The target is Cupin 2 conserved barrel domain-containing protein.

Target sequence: MSSFATRKLPDHPDVAAPDGSDVRILVGTERGNMAHFSLASGKTSKAIMHRTVDEVWYCVGGSGEMWRKDGEGEQVVELLEGTSLTIPVGTHFQFRAGSEGLQAVGVTMPPWPGEDEAVFVEGVW

Starting minibinder sequence: SAEEDQDEAERLLEEAWREHGGEDARRALERLRELRREGDEEKTQGLSFFAHWLAQKYGVPLN

This is the structural model for those sequences.
């Protein structure tokens, strides 16, 4: 395997995530990996939590909202181009797209480990 | 479609295993086939998602 990886954002999604968003798999290292997530206009993700990974997001287009809840509290924030946020391990979260859809890049740390990582939880939308 | 995602996942996992020696890909392929036989759509989709990450790990081209 080459020490460097590069991938241009593909025109079409590769796969659906457990939360129902459309995913384009990008690049990663042994310590984290990156994907692009899109959610069509007006759609709402399934609510999940991560068993082992932290995730950070950077919104690259569209608009929407992110609900997050942990043992300390909960909040809903607006997602706009340029919004960044964290989804620490164990956080319950759900997102939904505004009228123009929603596109974000996310990095999981460590890399996504397997089919049991996403645990479905009760959402708010 | 879920069926298309699952078919593609099997192809990716087989390539990662046979062409790149990915033992984790081999185990995932066996698990995916098992889940497909059982008809567990939710777990099958989760494994299909994971399969694409394994493909990326081993440098198997995605489409």
């Amino acid at each position: 395997m080459s020490s460097f990886a590069t991938r241009k954002l593909p025109d079409h999604p590769d796969v659906a995530a457990p939360d129902g968003s459309d995913v384009r798999i990008l690049v990663g290292t042994e310590r984290g990996n990156m994907a692009h997530f899109s959610l069509a206009s007006g759609k709402t993700s399934k609510a999940i939590m991560h068993r082992t990974v932290d995730e950070v997001w950077y919104c690259v287009g569209g608009s929407g909202e992110m609900w997050r809840k942990d043992g300390e509290g909960e909040q809903v924030v607006e997602l706009l181009e340029g919004t960044s946020l964290t989804i620490p391990v164990g956080t319950h979260f759900q997102f939904r797209a505004g009228s123009e859809g929603l596109q974000a890049v996310g990095v999981t740390m460590p890399p996504w480990p397997g089919e049991d990582e996403a645990v479905f939880v009760e959402g708010v939308w | 479609s879920a069926e298309e995602d699952q078919d593609e996942a099997e192809r990716l996992l087989e390539e990662a295993w046979r062409e790149h020696g990915g033992e984790d890909a081999r185990r995932a392929l066996e698990r995916l086939r098992e889940l497909r036989r059982e008809g567990d759509e939710e777990k099958t989709q989760g494994l299909s998602f994971f399969a694409h990450w394994l493909a990326q790990k081993y440098g198997v081209p995605l489409n």

All structures here are computed, and each effect on binding is a prediction drawn from the modelled interface, not a measurement.

## Design 1: F50Y and W53E

The starting binder is the first template, and F50Y and W53E alter its third helix. Predicted affinity falls sharply. In the template, F50 rests on target P113 and G114, while W53 lies against target I25, N33, M34, A35 and W112. The variant cannot be placed reliably. A carboxylate probably suits the largely nonpolar surroundings of W53 poorly, although this pair does not separate the two mutations.

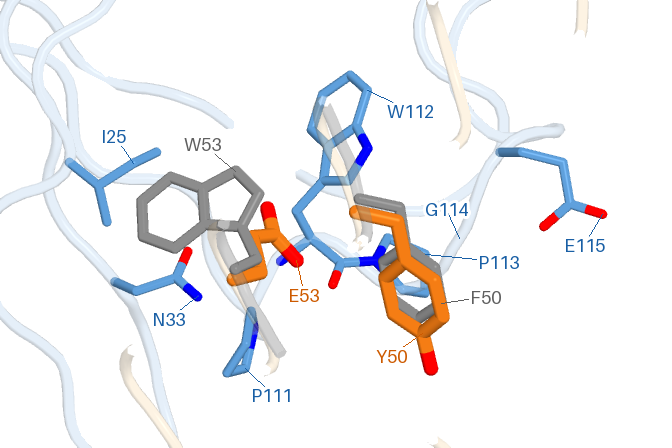
W53E and F50Y laid onto the template's pose near target I25, N33, W112 and P113, with old side chains gray, new ones orange and target residues blue. Throughout, dashed lines are the polar contacts of just the one model drawn; the text follows the consensus of the predictions, so the two can differ.

## Design 2: Y58A and L62R

Combining Y58A in helix 3 with L62R in the following loop is predicted to weaken binding. Y58 only grazes target M1, whereas L62 sits against target R7, D14 and I25. The new pose is uncertain, but arginine would bring a positive charge near target R7 and give up a nonpolar contact, a plausible source of the loss.

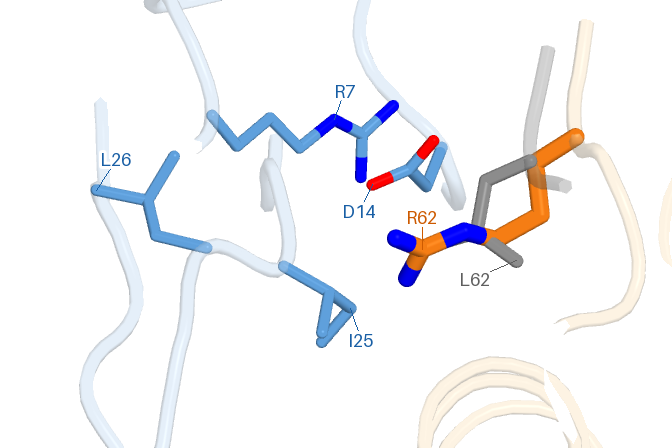
L62R beside target R7, D14, I25 and L26.

## Design 3: H52L

With H52L alone in helix 3, the modelled interface deteriorates. H52 hydrogen-bonds to the backbone of target D14 and lies along D14, V15 and I25. Leucine has neither a flat ring nor a polar group, and either could matter, but no dependable pose is available to show what is lost.

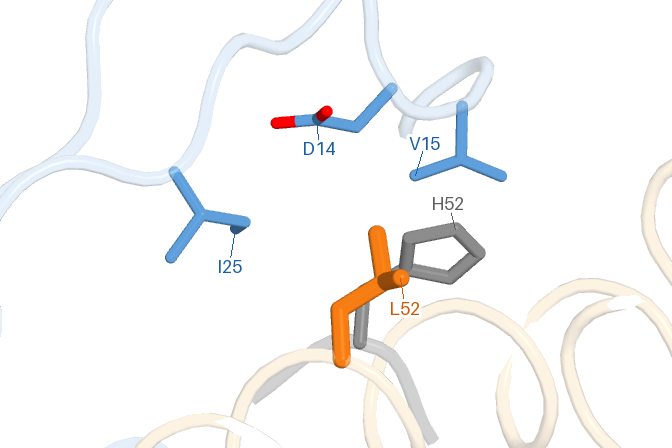
H52L with target D14, V15 and I25.

## Design 4: E42W and G46Y

E42W and G46Y add large rings to helix 3, and the design underperforms in silico. E42 originally leans on target F120, and G46 just reaches target P18 and E115. The variant's position on the target is unresolved. Crowding is one possible cause, since both mutations add bulk where the helix approaches the target.

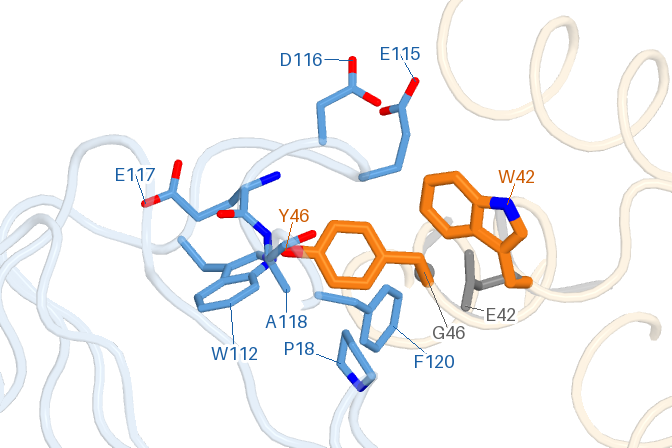
E42W and G46Y superimposed on the template's pose, near target P18, W112, E115 and F120.

## Design 5: G46L and N63K

G46L in helix 3 and N63K at the binder's C terminus leave predicted affinity essentially unchanged. L46 meets target P18, E115 and F120, where glycine makes little contact. K63 skims target D14, much as asparagine skims P13 and D14. Leucine apparently fits, but the pair brings no net benefit, and the starting binder remains the template.

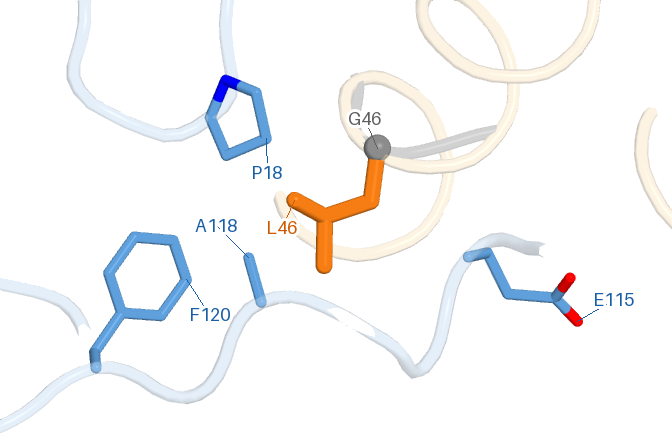
G46L among target P18, E115, A118 and F120.

## Design 6: L47V and H52Y

Helix 3 receives L47V and H52Y, and predicted affinity rises. V47 touches target E115 as leucine does. Y52 retains the hydrogen bond to the backbone of target D14 and the packing along D14, V15 and I25. With the partners unchanged, the contacts neither explain the gain nor assign it to one mutation. Both enter the template.

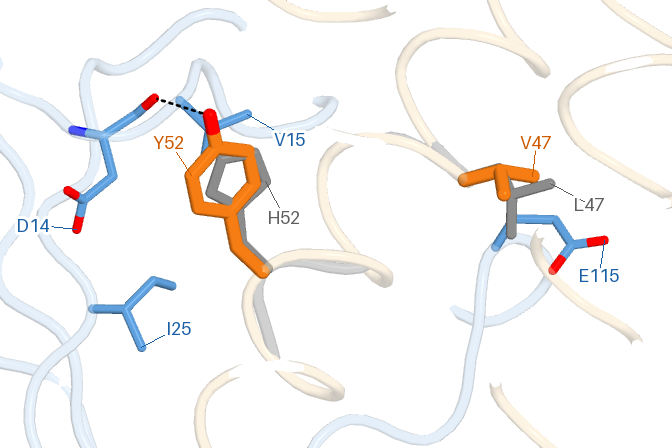
H52Y and L47V with target D14, V15, I25 and E115.

## Design 7: F50Y and W53F

The aromatic exchanges F50Y and W53F are together predicted to strengthen binding. Y50 still covers target P113 and G114 and adds a hydrogen bond to the P113 backbone, which its hydroxyl makes possible. F53 keeps target I25, N33, A35 and W112, giving up only M34. The new bond, a better fit of the smaller ring, or both may be responsible, and both mutations are carried forward. Because design 1 also contains F50Y, its loss now points more strongly to W53E.

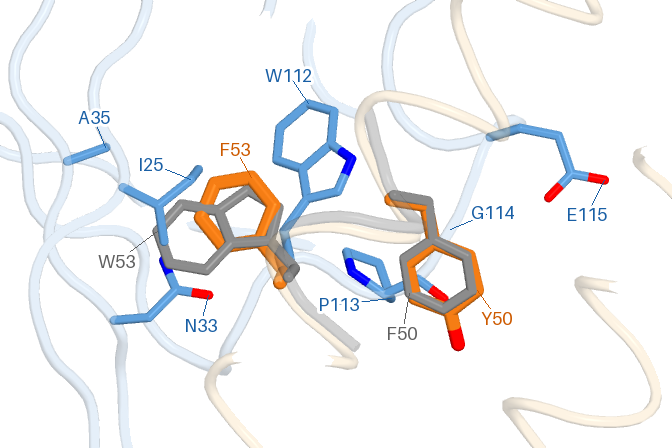
W53F and F50Y against target I25, N33, A35, W112, P113 and G114.

## Design 8: Y52H

Y52H restores the original histidine, and the predicted effect is neutral. Either ring bonds to the backbone of target D14 and contacts D14, V15 and I25; elsewhere, binder Y50 picks up target W112. The rings seem interchangeable in this setting, which hints that L47V contributes in design 6. The template keeps Y52.

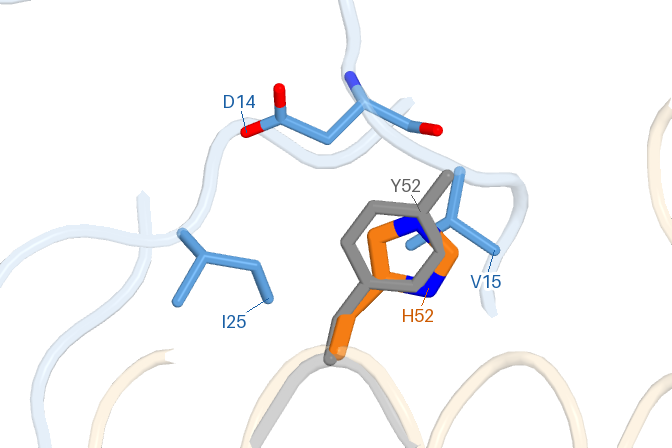
Y52H next to target D14, V15 and I25.

## Design 9: S48I

The design carrying S48I in helix 3 outperforms the template in silico. Serine and isoleucine both only brush target V15, and binder Y52 loses its hydrogen bond to target D14, so the contacts do not account for the result. Isoleucine is more hydrophobic and might support the helix or subtly shift how it sits. S48I joins the template.

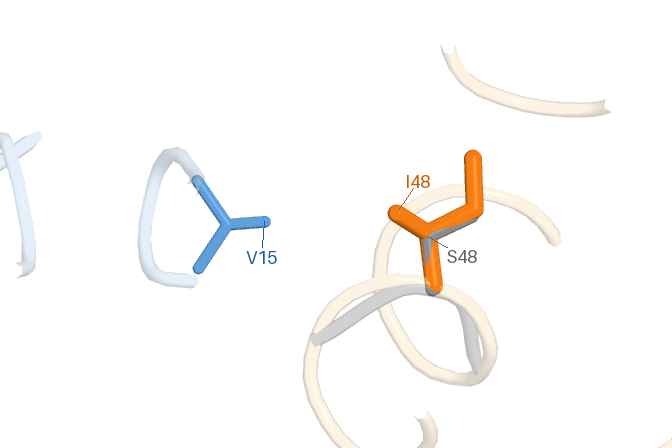
S48I near target V15.

## Design 10: F53V

F53V replaces a ring with a short branched side chain, and predicted affinity falls. Where phenylalanine spans target I25, N33, A35 and W112, valine reaches only W112, and binder L62 also parts from target I25. A new salt bridge between binder E42 and target K46 does not make up the difference. Valine appears too small to cover this patch.

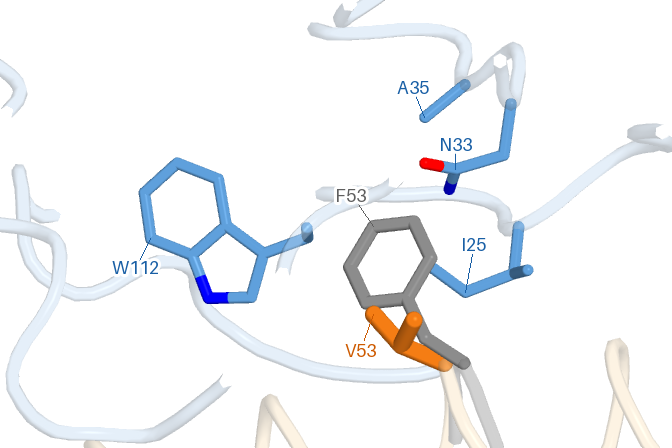
F53V with target I25, N33, A35 and W112.

## Design 11: E42M and I48V

For E42M with I48V, the predicted effect is strongly negative. M42 lies on target F120 as glutamate does, and V48 remains at the fringe of target V15, so the contacts leave the size of the loss unexplained. Removing a negative charge near target K46 may be costly, as may shortening the isoleucine that helps in design 9.

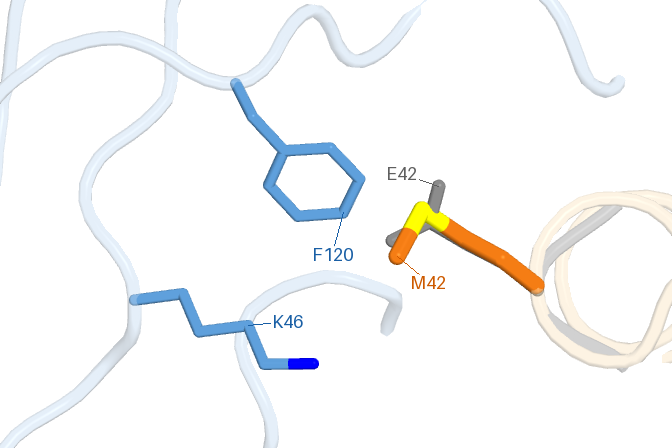
E42M beside target K46 and F120.

## Design 12: F49H

When F49H is made in helix 3, the modelled interface deteriorates severely. F49 nestles among target V15, A17, P18, V23 and W112, a hydrophobic cluster. Histidine keeps V15, P18 and W112, and even hydrogen-bonds to W112, but loses A17 and V23. The likely lesson is that a hydrogen bond cannot repay the cost of putting a smaller, polar ring into a nonpolar site.

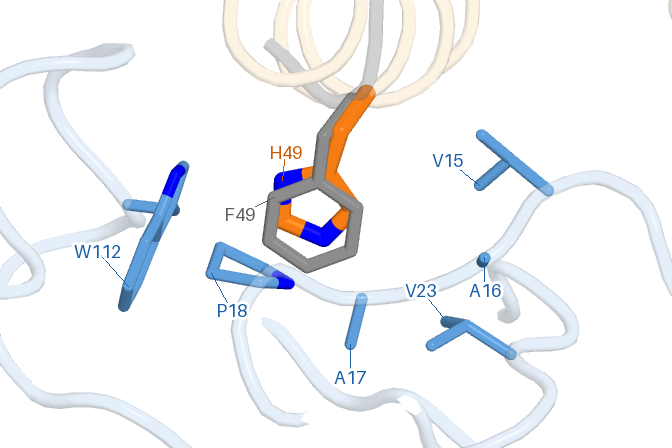
F49H among target V15, A16, A17, P18, V23 and W112.

## Design 13: V47F and F49V

V47F and F49V effectively move a phenyl ring along helix 3, an exchange predicted to weaken binding. V49 holds target W112 and reaches I25 but loses V15, A17, P18 and V23. F47 contacts target G114 as well as E115, and forms a main-chain hydrogen bond with G114.

The changes spread. Binder R31 gains packing with target E115, E42 a salt bridge to target K46, and G46 a backbone hydrogen bond to target W112. Meanwhile Y50 loses its bond to target P113, Y52 leaves target V15, and F53 leaves target A35. The scattered gains seem unable to replace a well-seated ring at position 49, though neither mutation is tested alone.

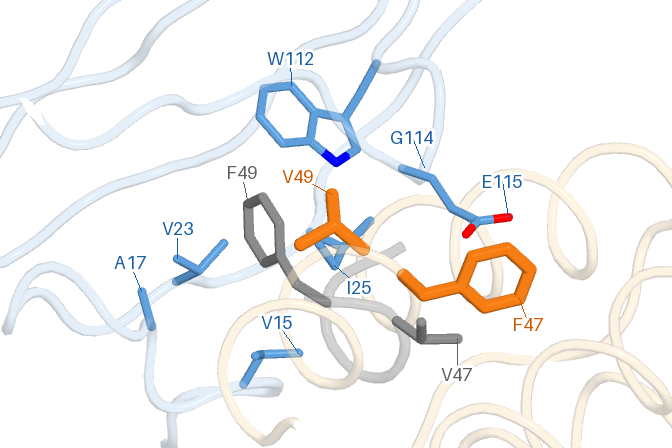
F49V and V47F with target V15, A17, V23, I25, W112, G114 and E115.

## Design 14: F53W

Returning to tryptophan through F53W lowers predicted affinity. W53 regains target M34 while keeping I25, N33, A35 and W112, so touching more of the target is no guarantee of a better fit. This single mutation shows that phenylalanine is preferred in the current template, perhaps because the indole is too bulky, and suggests that W53F contributes in design 7.

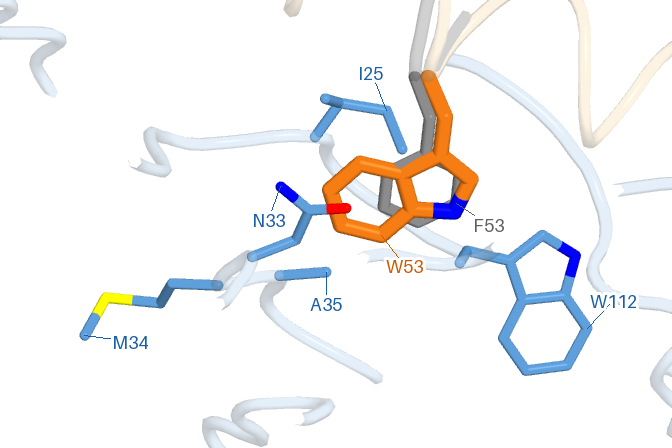
F53W against target I25, N33, M34, A35 and W112.

## Design 15: G46L and Y52H

With G46L and Y52H together, the design underperforms in silico. L46 settles against target P18 and E115, H52 recovers the hydrogen bond to the target D14 backbone, and binder R31 adds packing with target E115. These gains offer no reason for the decline. Each mutation appears earlier in a neutral design, so their effect may depend on each other or on the changed template.

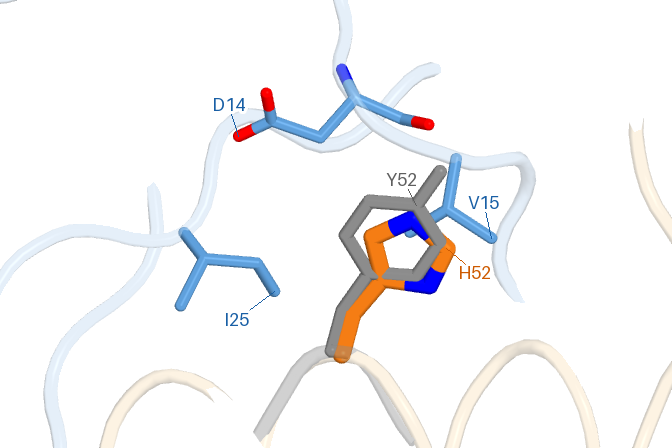
Y52H alongside target D14, V15 and I25.

## Design 16: Y52H and F53M

Pairing Y52H with F53M has a negative predicted effect. H52 again bonds to the backbone of target D14, and binder E42 forms a salt bridge with target K46. M53 retains target I25, N33 and W112 but misses A35. A flexible chain may fill the site less well than a rigid ring, although histidine could share the responsibility.

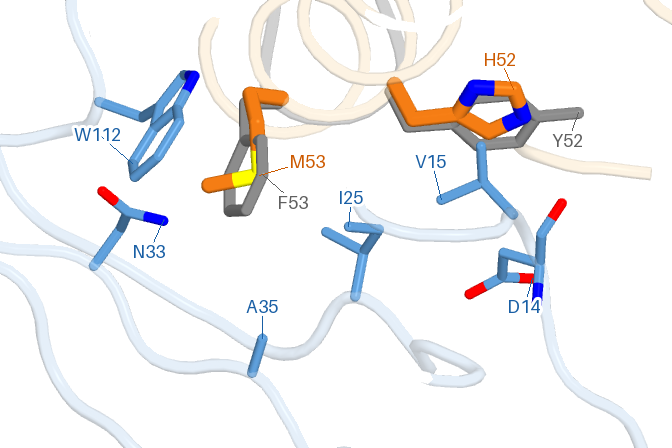
F53M and Y52H with target D14, V15, I25, N33, A35 and W112.

## Design 17: E42M and I48F

E42M is now combined with I48F, and predicted affinity falls steeply. In the template, E42 contacts target F120 and I48 lies at the edge of target V15; the variant yields no trustworthy pose. E42M is common to this large loss and that of design 11, which suggests that glutamate matters. Both designs also replace I48, however, so the cause stays open.

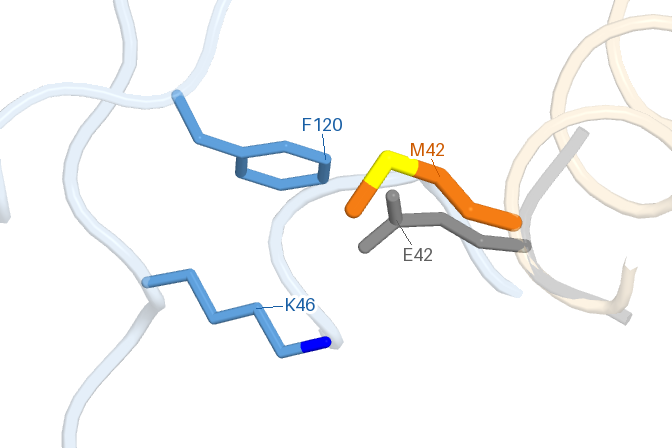
E42M overlaid on the template's pose, with target K46 and F120.

## The final template

Design 9 is the best of the series. It carries L47V, S48I, F50Y, H52Y and W53F, far outperforms the starting binder in silico, and has a confidently modelled interface.

Final sequence: SAEEDQDEAERLLEEAWREHGGEDARRALERLRELRREGDEEKTQGVIFYAYFLAQKYGVPLN

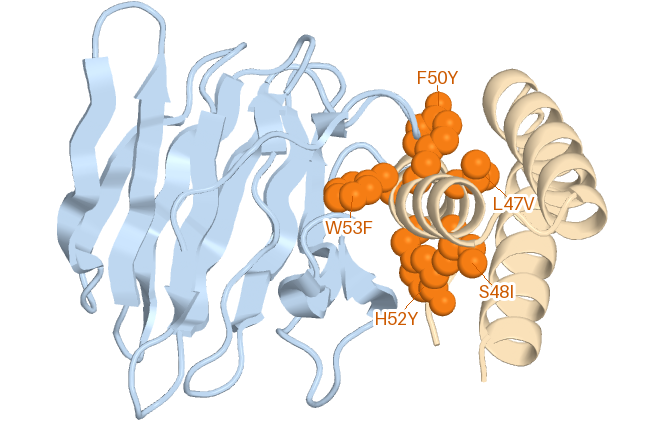
The whole final complex, with the target pale blue, the binder pale orange and side chains that differ from the start as orange spheres.

The predictions favor a helix that presents aromatic rings to the target's nonpolar strand residues and to W112 in its loop. Binder position 49 is best served by phenylalanine, reaching target V15, A17, P18, V23 and W112. Position 53 also prefers phenylalanine, which outranks both valine and tryptophan against target I25, N33, A35 and W112. Beside these, tyrosine at 50 offers a hydrogen bond to the target P113 backbone, and position 52 favors a polar ring over leucine: tyrosine or, in some settings, histidine.

Around this core, the predictions favor isoleucine at 48, despite its slight contact, and the best design has valine at 47 and glutamate at 42. It also keeps a salt bridge from R31 to target E115, a hydrogen bond from Q45 to the target A16 backbone, and Q56 and L62 against target I25, though none of these is tested alone. The changes to avoid are small or polar side chains at 49 and 53 and, on the evidence of paired mutations, large rings at 42 and 46, methionine at 42 and arginine at 62. Extra contacts at the rim are not predicted to compensate for a poorly filled aromatic core.